User: The target is an EthD family reductase from a Thermoproteota archaeon.

Target sequence: MYKIFVIYPKPSNVQSFDEHYEKVHIELVKRLPKLKKLRINKIIGTPTGEAEYYLIAELLFDSKQDLETALNSKEMKEAARDAMKISEGKMKVFFAEEYEKV

Starting nanobody, numbered sequentially: QVQLQESGGGLVQPGGSLRLSCIASGRTSSLHNLGWFRQVPGKERTFVSGISTLFDVTYYVNSVKGRFTISRDRAKNTVYLQMNSLKPEDTAVYYCAASELNSSNEYWGQGTQVTVSS

Here is the predicted structure of the unmutated complex.
Amino acid sequence: MYKIFVIYPKPSNVQSFDEHYEKVHIELVKRLPKLKKLRINKIIGTPTGEAEYYLIAELLFDSKQDLETALNSKEMKEAARDAMKISEGKMKVFFAEEYEKV
Amino acid sequence: QVQLQESGGGLVQPGGSLRLSCIASGRTSSLHNLGWFRQVPGKERTFVSGISTLFDVTYYVNSVKGRFTISRDRAKNTVYLQMNSLKPEDTAVYYCAASELNSSNEYWGQGTQVTVSS
Repeated sequence: MYKIFVIYPKPSNVQSFDEHYEKVHIELVKRLPKLKKLRINKIIGTPTGEAEYYLIAELLFDSKQDLETALNSKEMKEAARDAMKISEGKMKVFFAEEYEKV
Repeated sequence: QVQLQESGGGLVQPGGSLRLSCIASGRTSSLHNLGWFRQVPGKERTFVSGISTLFDVTYYVNSVKGRFTISRDRAKNTVYLQMNSLKPEDTAVYYCAASELNSSNEYWGQGTQVTVSS
């Protein structure tokens, strides 16, 4: 599968961030075309203590083409605008191909 | 390896306008998040407006929405902040900021003073 990682820095107000993410942002992400799954990872720390990043979202797609379709969609523009709001313009974005080993 | 230089600050009356410019130099092709922050003495630097070039969107904090416009001239590697209907509460040092898409690198200008006073 292919994915978009969206990485959020620790917000100024964690409670406000969490409430908005759950009530508003997730609903915007669910509207993305071709999205198969959304995984949400709250970072609980690092080996040396607190993390500078707070949340990693994984947006999963069946193919690279599906990822590109979503990336270029109007729905993505709305989700990205909201992400800029809650990340204060500091979110990081990566594209990845996922594979598993046993 | 990226340098940012602001200009265009100054003293203006309430209701007036200013246009800030931020010229980027160096290896600018990797820059993705471009924006403006402002700082009042004794307070933390706060986000004002930004451009995401990946998603082709702009964002404004509520206190400036409808009054400020952010834009970019890619050919000149310049980001602008057009500030209209200025209020005394807009008085601050304004900083240009840029970040790379896939790293922790952030770049900041030296700041330009904006003073709105009658």

All structures and outcomes here are a model's predictions, plausible but untested by experiment.

What does the swap L54F in the binder's CDR2 do?

Expert: Leu54 rests against the target's strand residues Val93 and Phe95. With phenylalanine the design ranks better, and the swap is kept. The ring touches only Phe95, while binder Phe55 leaves target Leu71 and binder Ser99 gains a hydrogen bond to the backbone of target Gly89. Pairing two aromatic rings may help, though the contacts give no clear explanation.

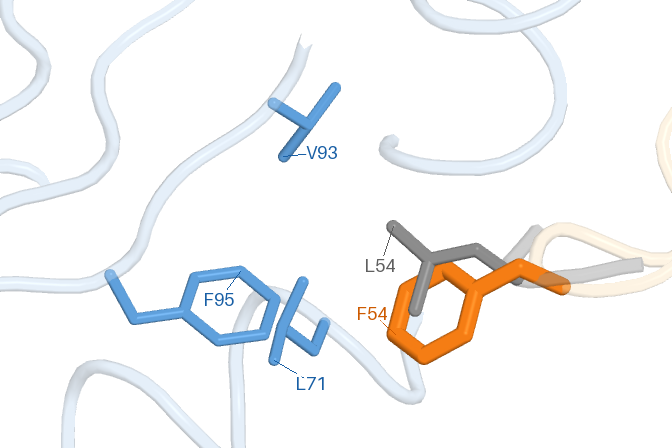
L54F near target Leu71, Val93 and Phe95, with the old side chain gray, the new one orange and target residues blue. Each close-up shows one of several predicted models, with close polar atoms joined by dashes; the text follows the consensus of the predictions, so the two can differ.

User: What about S99F, in CDR3?

Expert: Ser99 makes that hydrogen bond to Gly89, in a target loop. The variant is a far better predicted binder, making L54F+S99F the best design so far. Phe99 gives up the bond and lies against target Gly89 and Lys90. A flat ring probably suits the exposed glycine backbone and the hydrocarbon part of the lysine.

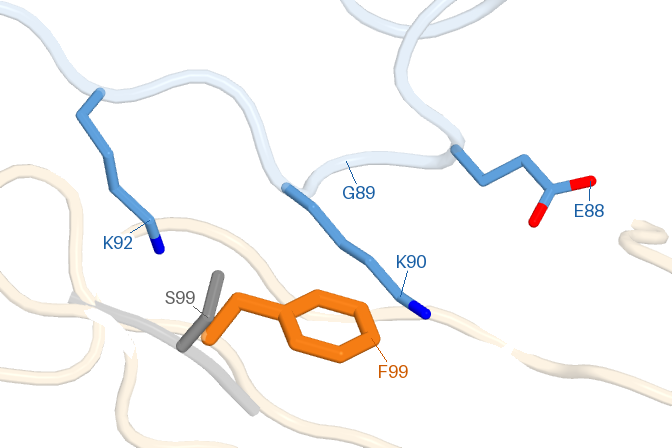
S99F beside target Glu88, Gly89, Lys90 and Lys92.

User: How does S104P fare?

Expert: Ser104 in CDR3 only grazes target Glu52, Tyr53 and Lys92. The design ranks about the same, so the swap is not kept. Proline brushes Tyr53 and Lys92, and this peripheral spot seems to tolerate its rigidity.

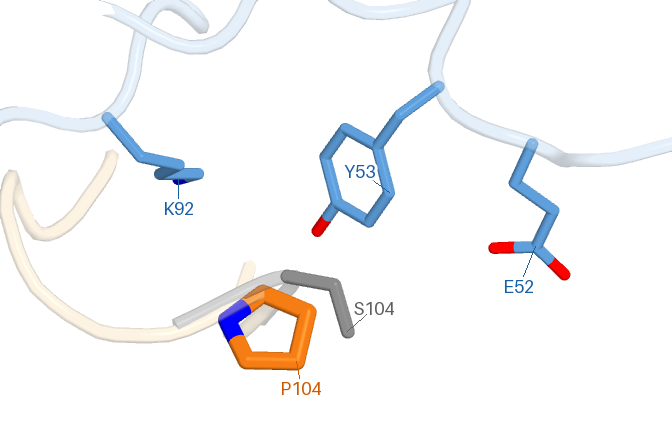
S104P with target Glu52, Tyr53 and Lys92.

User: And F99N?

Expert: Phe99 covers target Gly89 and Lys90. Asparagine is expected to reduce affinity. It keeps only the Lys90 contact, probably because a small amide cannot span the loop as the ring does.

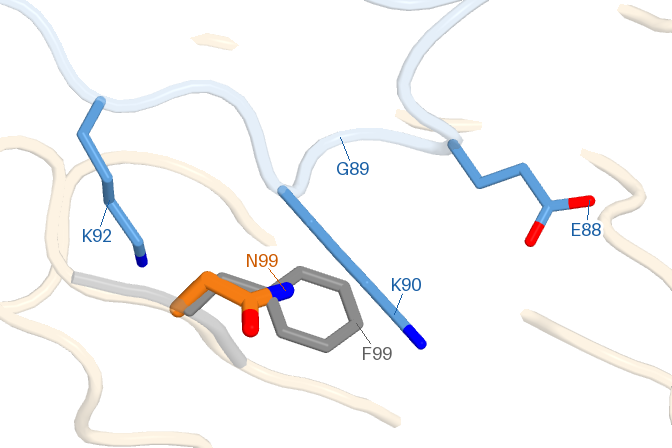
F99N near target Glu88, Gly89, Lys90 and Lys92.

User: What happens with F99H?

Expert: The same ring over target Gly89 and Lys90 is replaced, and the design ranks worse. Histidine touches Lys90 alone, and binder Glu106 stops nestling against that lysine. Target Met84 trades binder Ser52 for Tyr59. A smaller, more polar ring appears to cover the loop less well.

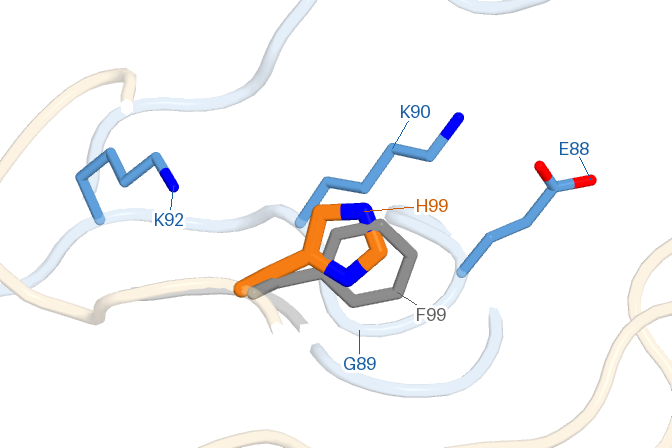
F99H alongside target Glu88, Gly89, Lys90 and Lys92.

User: What does D56N do in CDR2?

Expert: Asp56 forms a salt bridge with Lys77 on a target helix. Predicted affinity is essentially unchanged, and aspartate stays. Asparagine merely skims Lys77, suggesting that the bridge adds little, as is common for charge pairs exposed to water.

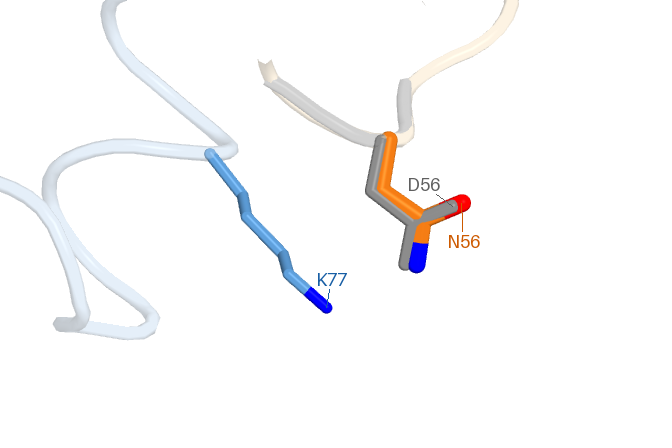
D56N next to target Lys77.

User: And D56G?

Expert: This removes the side chain that pairs with target Lys77. The ranking again holds level, so the swap is not adopted. Glycine hardly reaches the lysine, further evidence that the bridge is dispensable.

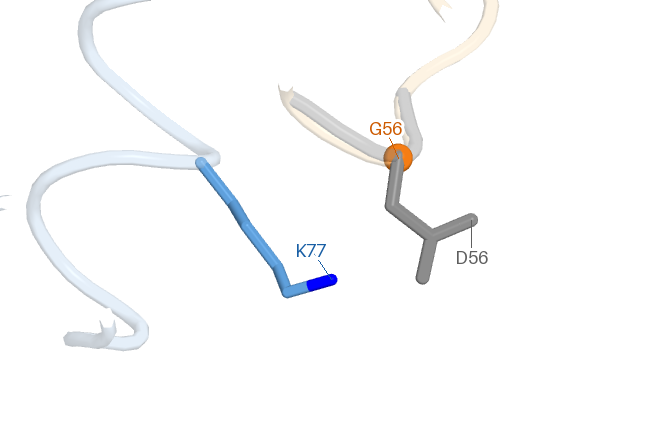
D56G with target Lys77.

User: How about its neighbor, with V57G?

Expert: Val57 sits against Lys77 and Arg81 on the target helix. The modelled interface deteriorates sharply. Glycine only brushes Arg81, and the changes spread: binder Phe54 loses target Phe95, binder Phe55 loses target Met76, and the Asp56 salt bridge breaks. Binder Phe55 and Tyr59 now meet target Met84. Valine probably both fills space against the helix and braces CDR2, which flexible glycine cannot do.

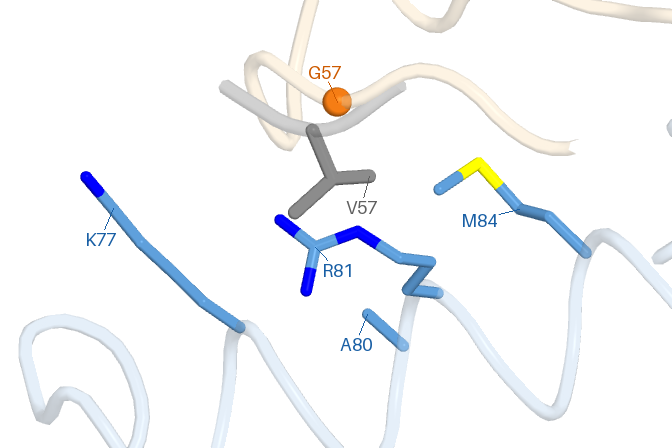
V57G facing target Lys77, Ala80, Arg81 and Met84.

User: What comes of Y59W?

Expert: Tyr59 in CDR2 lies along target Arg81 and Lys85. The variant is expected to be a much weaker binder. Tryptophan retains Lys85 but loses Arg81, and binder Glu106 no longer presses against target Lys90. The larger ring may fit poorly between the helix's long side chains.

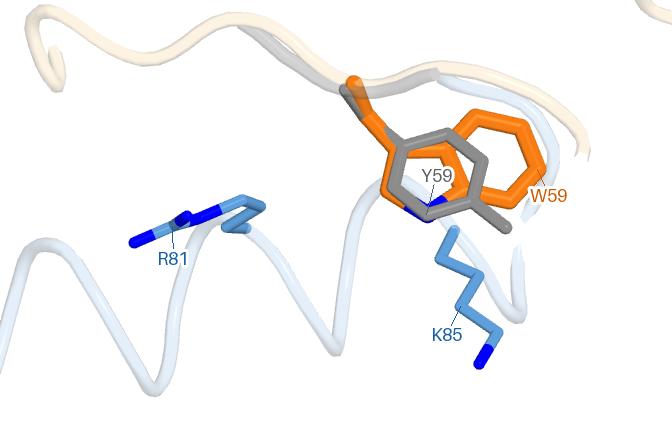
Y59W beside target Arg81 and Lys85.

User: What is the effect of E106K in CDR3?

Expert: Glu106 leans on target Lys90 and forms a salt bridge with it. This round gives a poorer predicted binder. Lys106 finds no lasting contact with the target, plausibly because like charges now face each other.

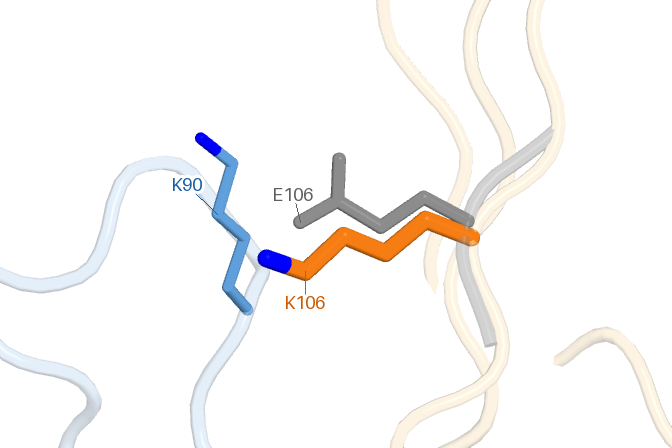
E106K near target Lys90.

User: And E106P?

Expert: The glutamate paired with target Lys90 is again replaced, and the design ranks worse. Proline makes no stable target contact, and binder Phe55 loses target Met91. Since a neutral residue also hurts, losing the pairing probably matters in itself, though proline may distort the loop too.

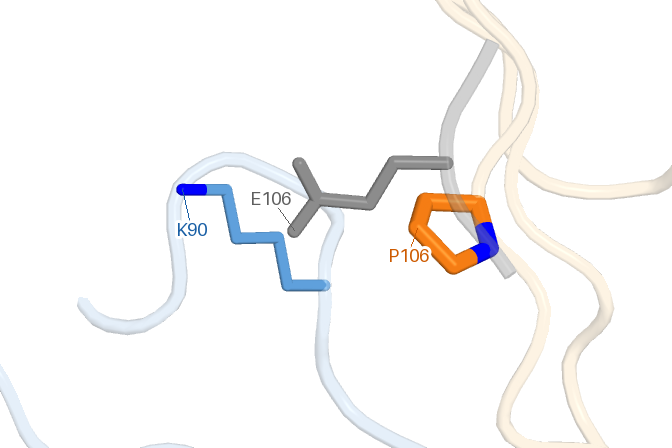
E106P with target Lys90.

User: How does F54K+Y59F+S103G turn out?

Expert: Phe54 touches target Phe95, Tyr59 lies along target Arg81 and Lys85, and the backbone of Ser103 hydrogen-bonds to target Lys92. Together the swaps are expected to reduce affinity greatly. Phe59 and Gly103 preserve the old contacts, but Lys54 has no settled partner, and binder Asn102 loses target Phe94. Putting a charge beside nonpolar Phe95 is a plausible cause, but this round cannot separate the swaps.

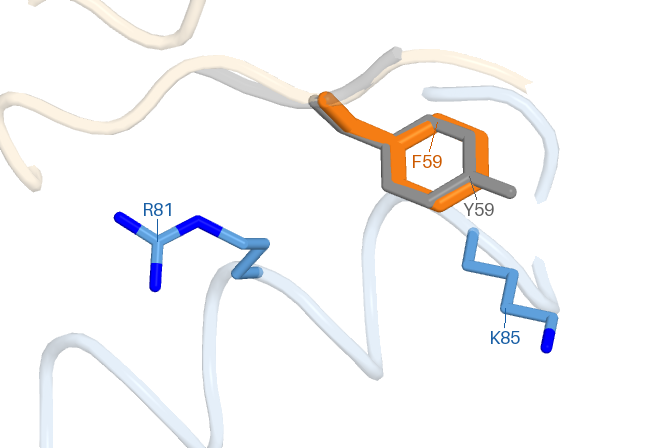
Y59F next to target Arg81 and Lys85.

User: What about N33Y+S103A+E106L?

Expert: Asn33 in CDR1 hydrogen-bonds to the backbone of target Gly89, Ser103 bonds through its own backbone to target Lys92, and Glu106 pairs with target Lys90. The combination ranks far worse. The binder cannot be placed reliably on the target, so its new contacts are unknown. Tyrosine may crowd the target loop and leucine cannot form a salt bridge, but no single swap can be blamed.

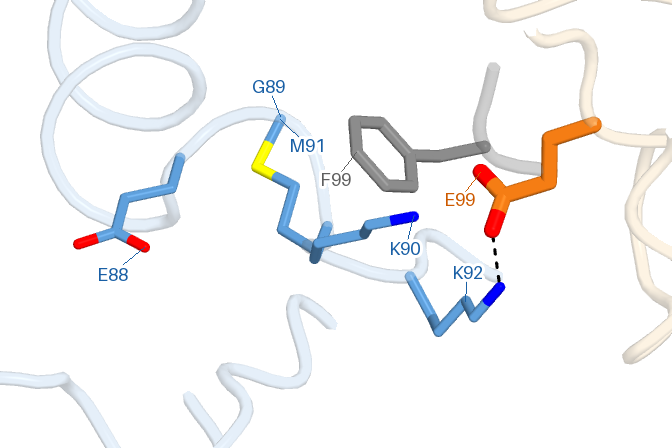
N33Y, with the variant laid onto the earlier design's pose, near target Ala80, Met84, Gly89 and Met91.

User: And H32L+N102T+S104P?

Expert: His32 in CDR1 has no consistent target contact, Asn102 in CDR3 rests on target Phe94, and Ser104 grazes target Glu52, Tyr53 and Lys92. The modelled interface improves, and all three swaps join L54F+S99F in the best design so far. Leu32 still lacks a regular partner, Thr102 keeps Phe94, and Pro104 skims Tyr53 and Lys92, while binder Asn33 gains contact with target Met84. S104P alone was neutral, which points to the other swaps or to the combination. The loops may be subtly reshaped, but the contacts leave the cause open.

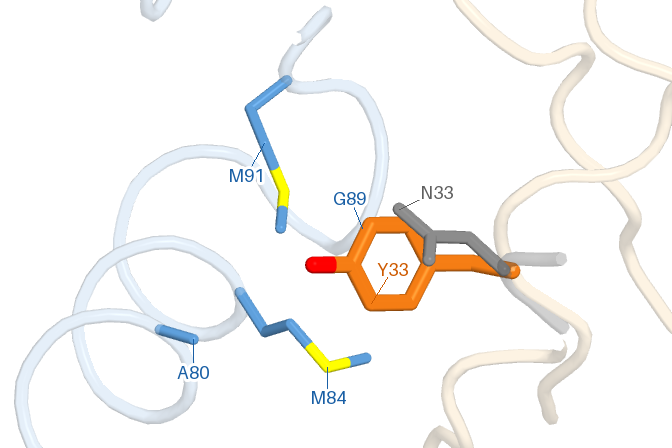
N102T+S104P with target Glu52, Tyr53, Lys92, Val93 and Phe94.

User: What does F55M do?

Expert: Phe55 in CDR2 sits among target Met76, Ala80, Met91 and Val93. Methionine makes a poorer predicted binder. It keeps Met76 and Ala80 and adds contact and a backbone hydrogen bond with target Lys77, but loses Met91 and Val93. The binder's Asp56 salt bridge also goes, and target Met84 exchanges binder Asn33 and Ser52 for Tyr59. A broad ring probably fills this nonpolar patch between helix and strand better than a slim, flexible chain.

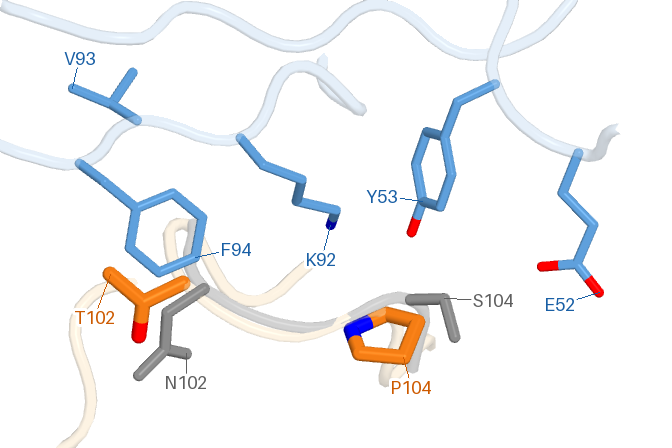
N102T+S104P with target Glu52, Tyr53, Lys92, Val93 and Phe94.



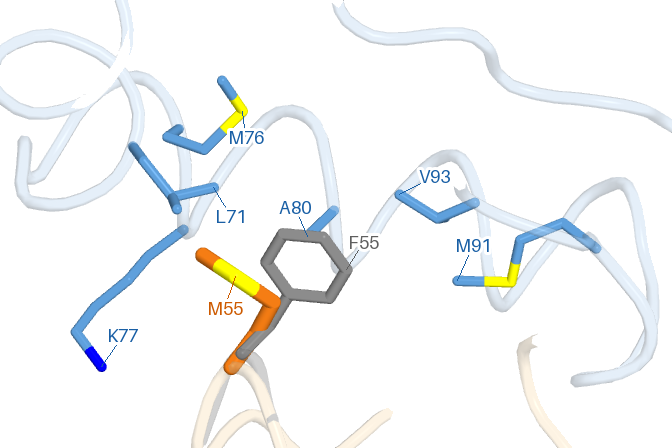
F55M among target Leu71, Met76, Lys77, Ala80, Met91 and Val93.

User: How does F99Q fare?

Expert: Phe99 still covers target Gly89 and Lys90. Glutamine is expected to give a much weaker binder. It keeps Lys90, leaves Gly89 and hydrogen-bonds to target Lys92. Binder Phe37 gains Lys90, but binder Asn33, Phe55 and Leu101 lose their packing against target Met84, Met91 and Val93, respectively. Reaching for Lys92 may pull the binder out of alignment.

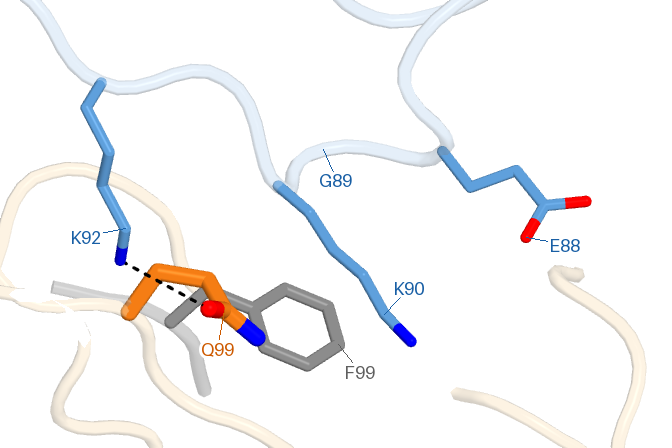
F99Q beside target Glu88, Gly89, Lys90 and Lys92.

User: And F99E, made earlier on the L54F+S99F design?

Expert: There too it replaces the ring over target Gly89 and Lys90, and it ranks far worse. Glutamate leaves both for a salt bridge with target Lys92. Binder Glu100 and Leu101 lose their backbone hydrogen bonds to target Lys92 and Val93, suggesting a similar misalignment.

User: What happens with F55A?

Expert: Phe55 fills the patch formed by target Met76, Ala80, Met91 and Val93. With alanine, the modelled interface deteriorates. Ala55 offers only a backbone hydrogen bond to target Lys77, and the Asp56 salt bridge is lost. Binder Phe54 picks up target Val93, apparently too little to make up for the missing ring.

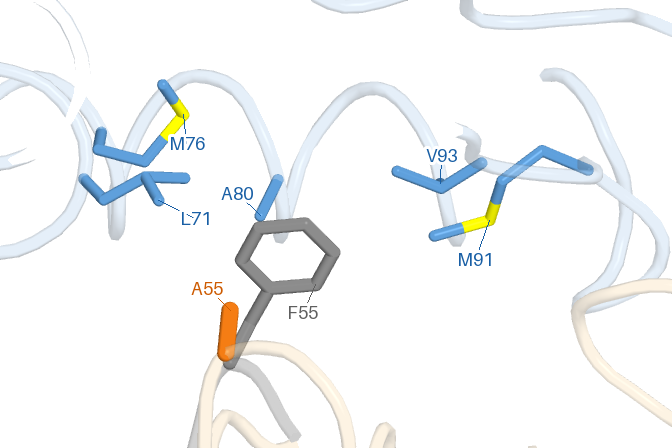
F55A near target Leu71, Met76, Ala80, Met91 and Val93.

User: Which design is best overall, and what does this target want?

Expert: The best carries H32L+L54F+S99F+N102T+S104P. It ranks far better than the start, and its interface is predicted with confidence.

Final sequence: QVQLQESGGGLVQPGGSLRLSCIASGRTSSLLNLGWFRQVPGKERTFVSGISTFFDVTYYVNSVKGRFTISRDRAKNTVYLQMNSLKPEDTAVYYCAAFELTSPNEYWGQGTQVTVSS

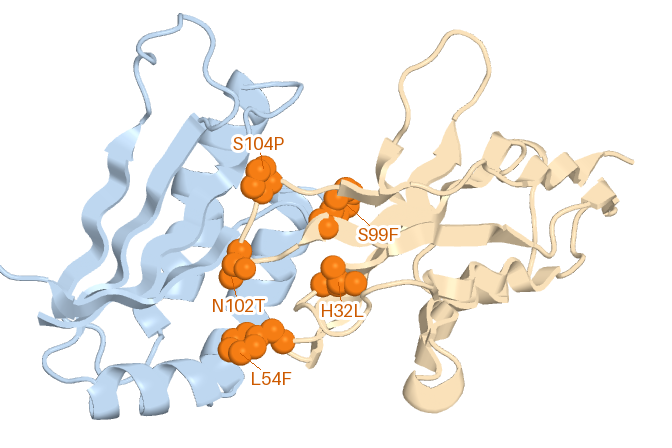
The final complex, with the target pale blue, the binder pale orange and side chains that differ from the start as orange spheres.

The predictions favor phenylalanine at three binder positions: 99 over the target's Gly89 and Lys90, 55 in the nonpolar patch between helix and strand, and 54 against target Phe95. Along the target helix they prefer binder Val57 to glycine and Tyr59 to tryptophan. An acidic side chain at binder position 106, facing target Lys90, is favored, whereas position 56 tolerates losing its charge and position 104 accepts proline. The hydrogen bond from binder Asn33 to target Gly89 and those from the CDR3 backbone to target Lys92 and Val93 look worth preserving.

The predictions disfavor polar or charged residues at 99, shrinking 55 or 57, enlarging 59, and lysine or proline at 106. Although this target surface is rich in lysines, new polar bonds to them do not appear to repay the loss of a well-fitted ring.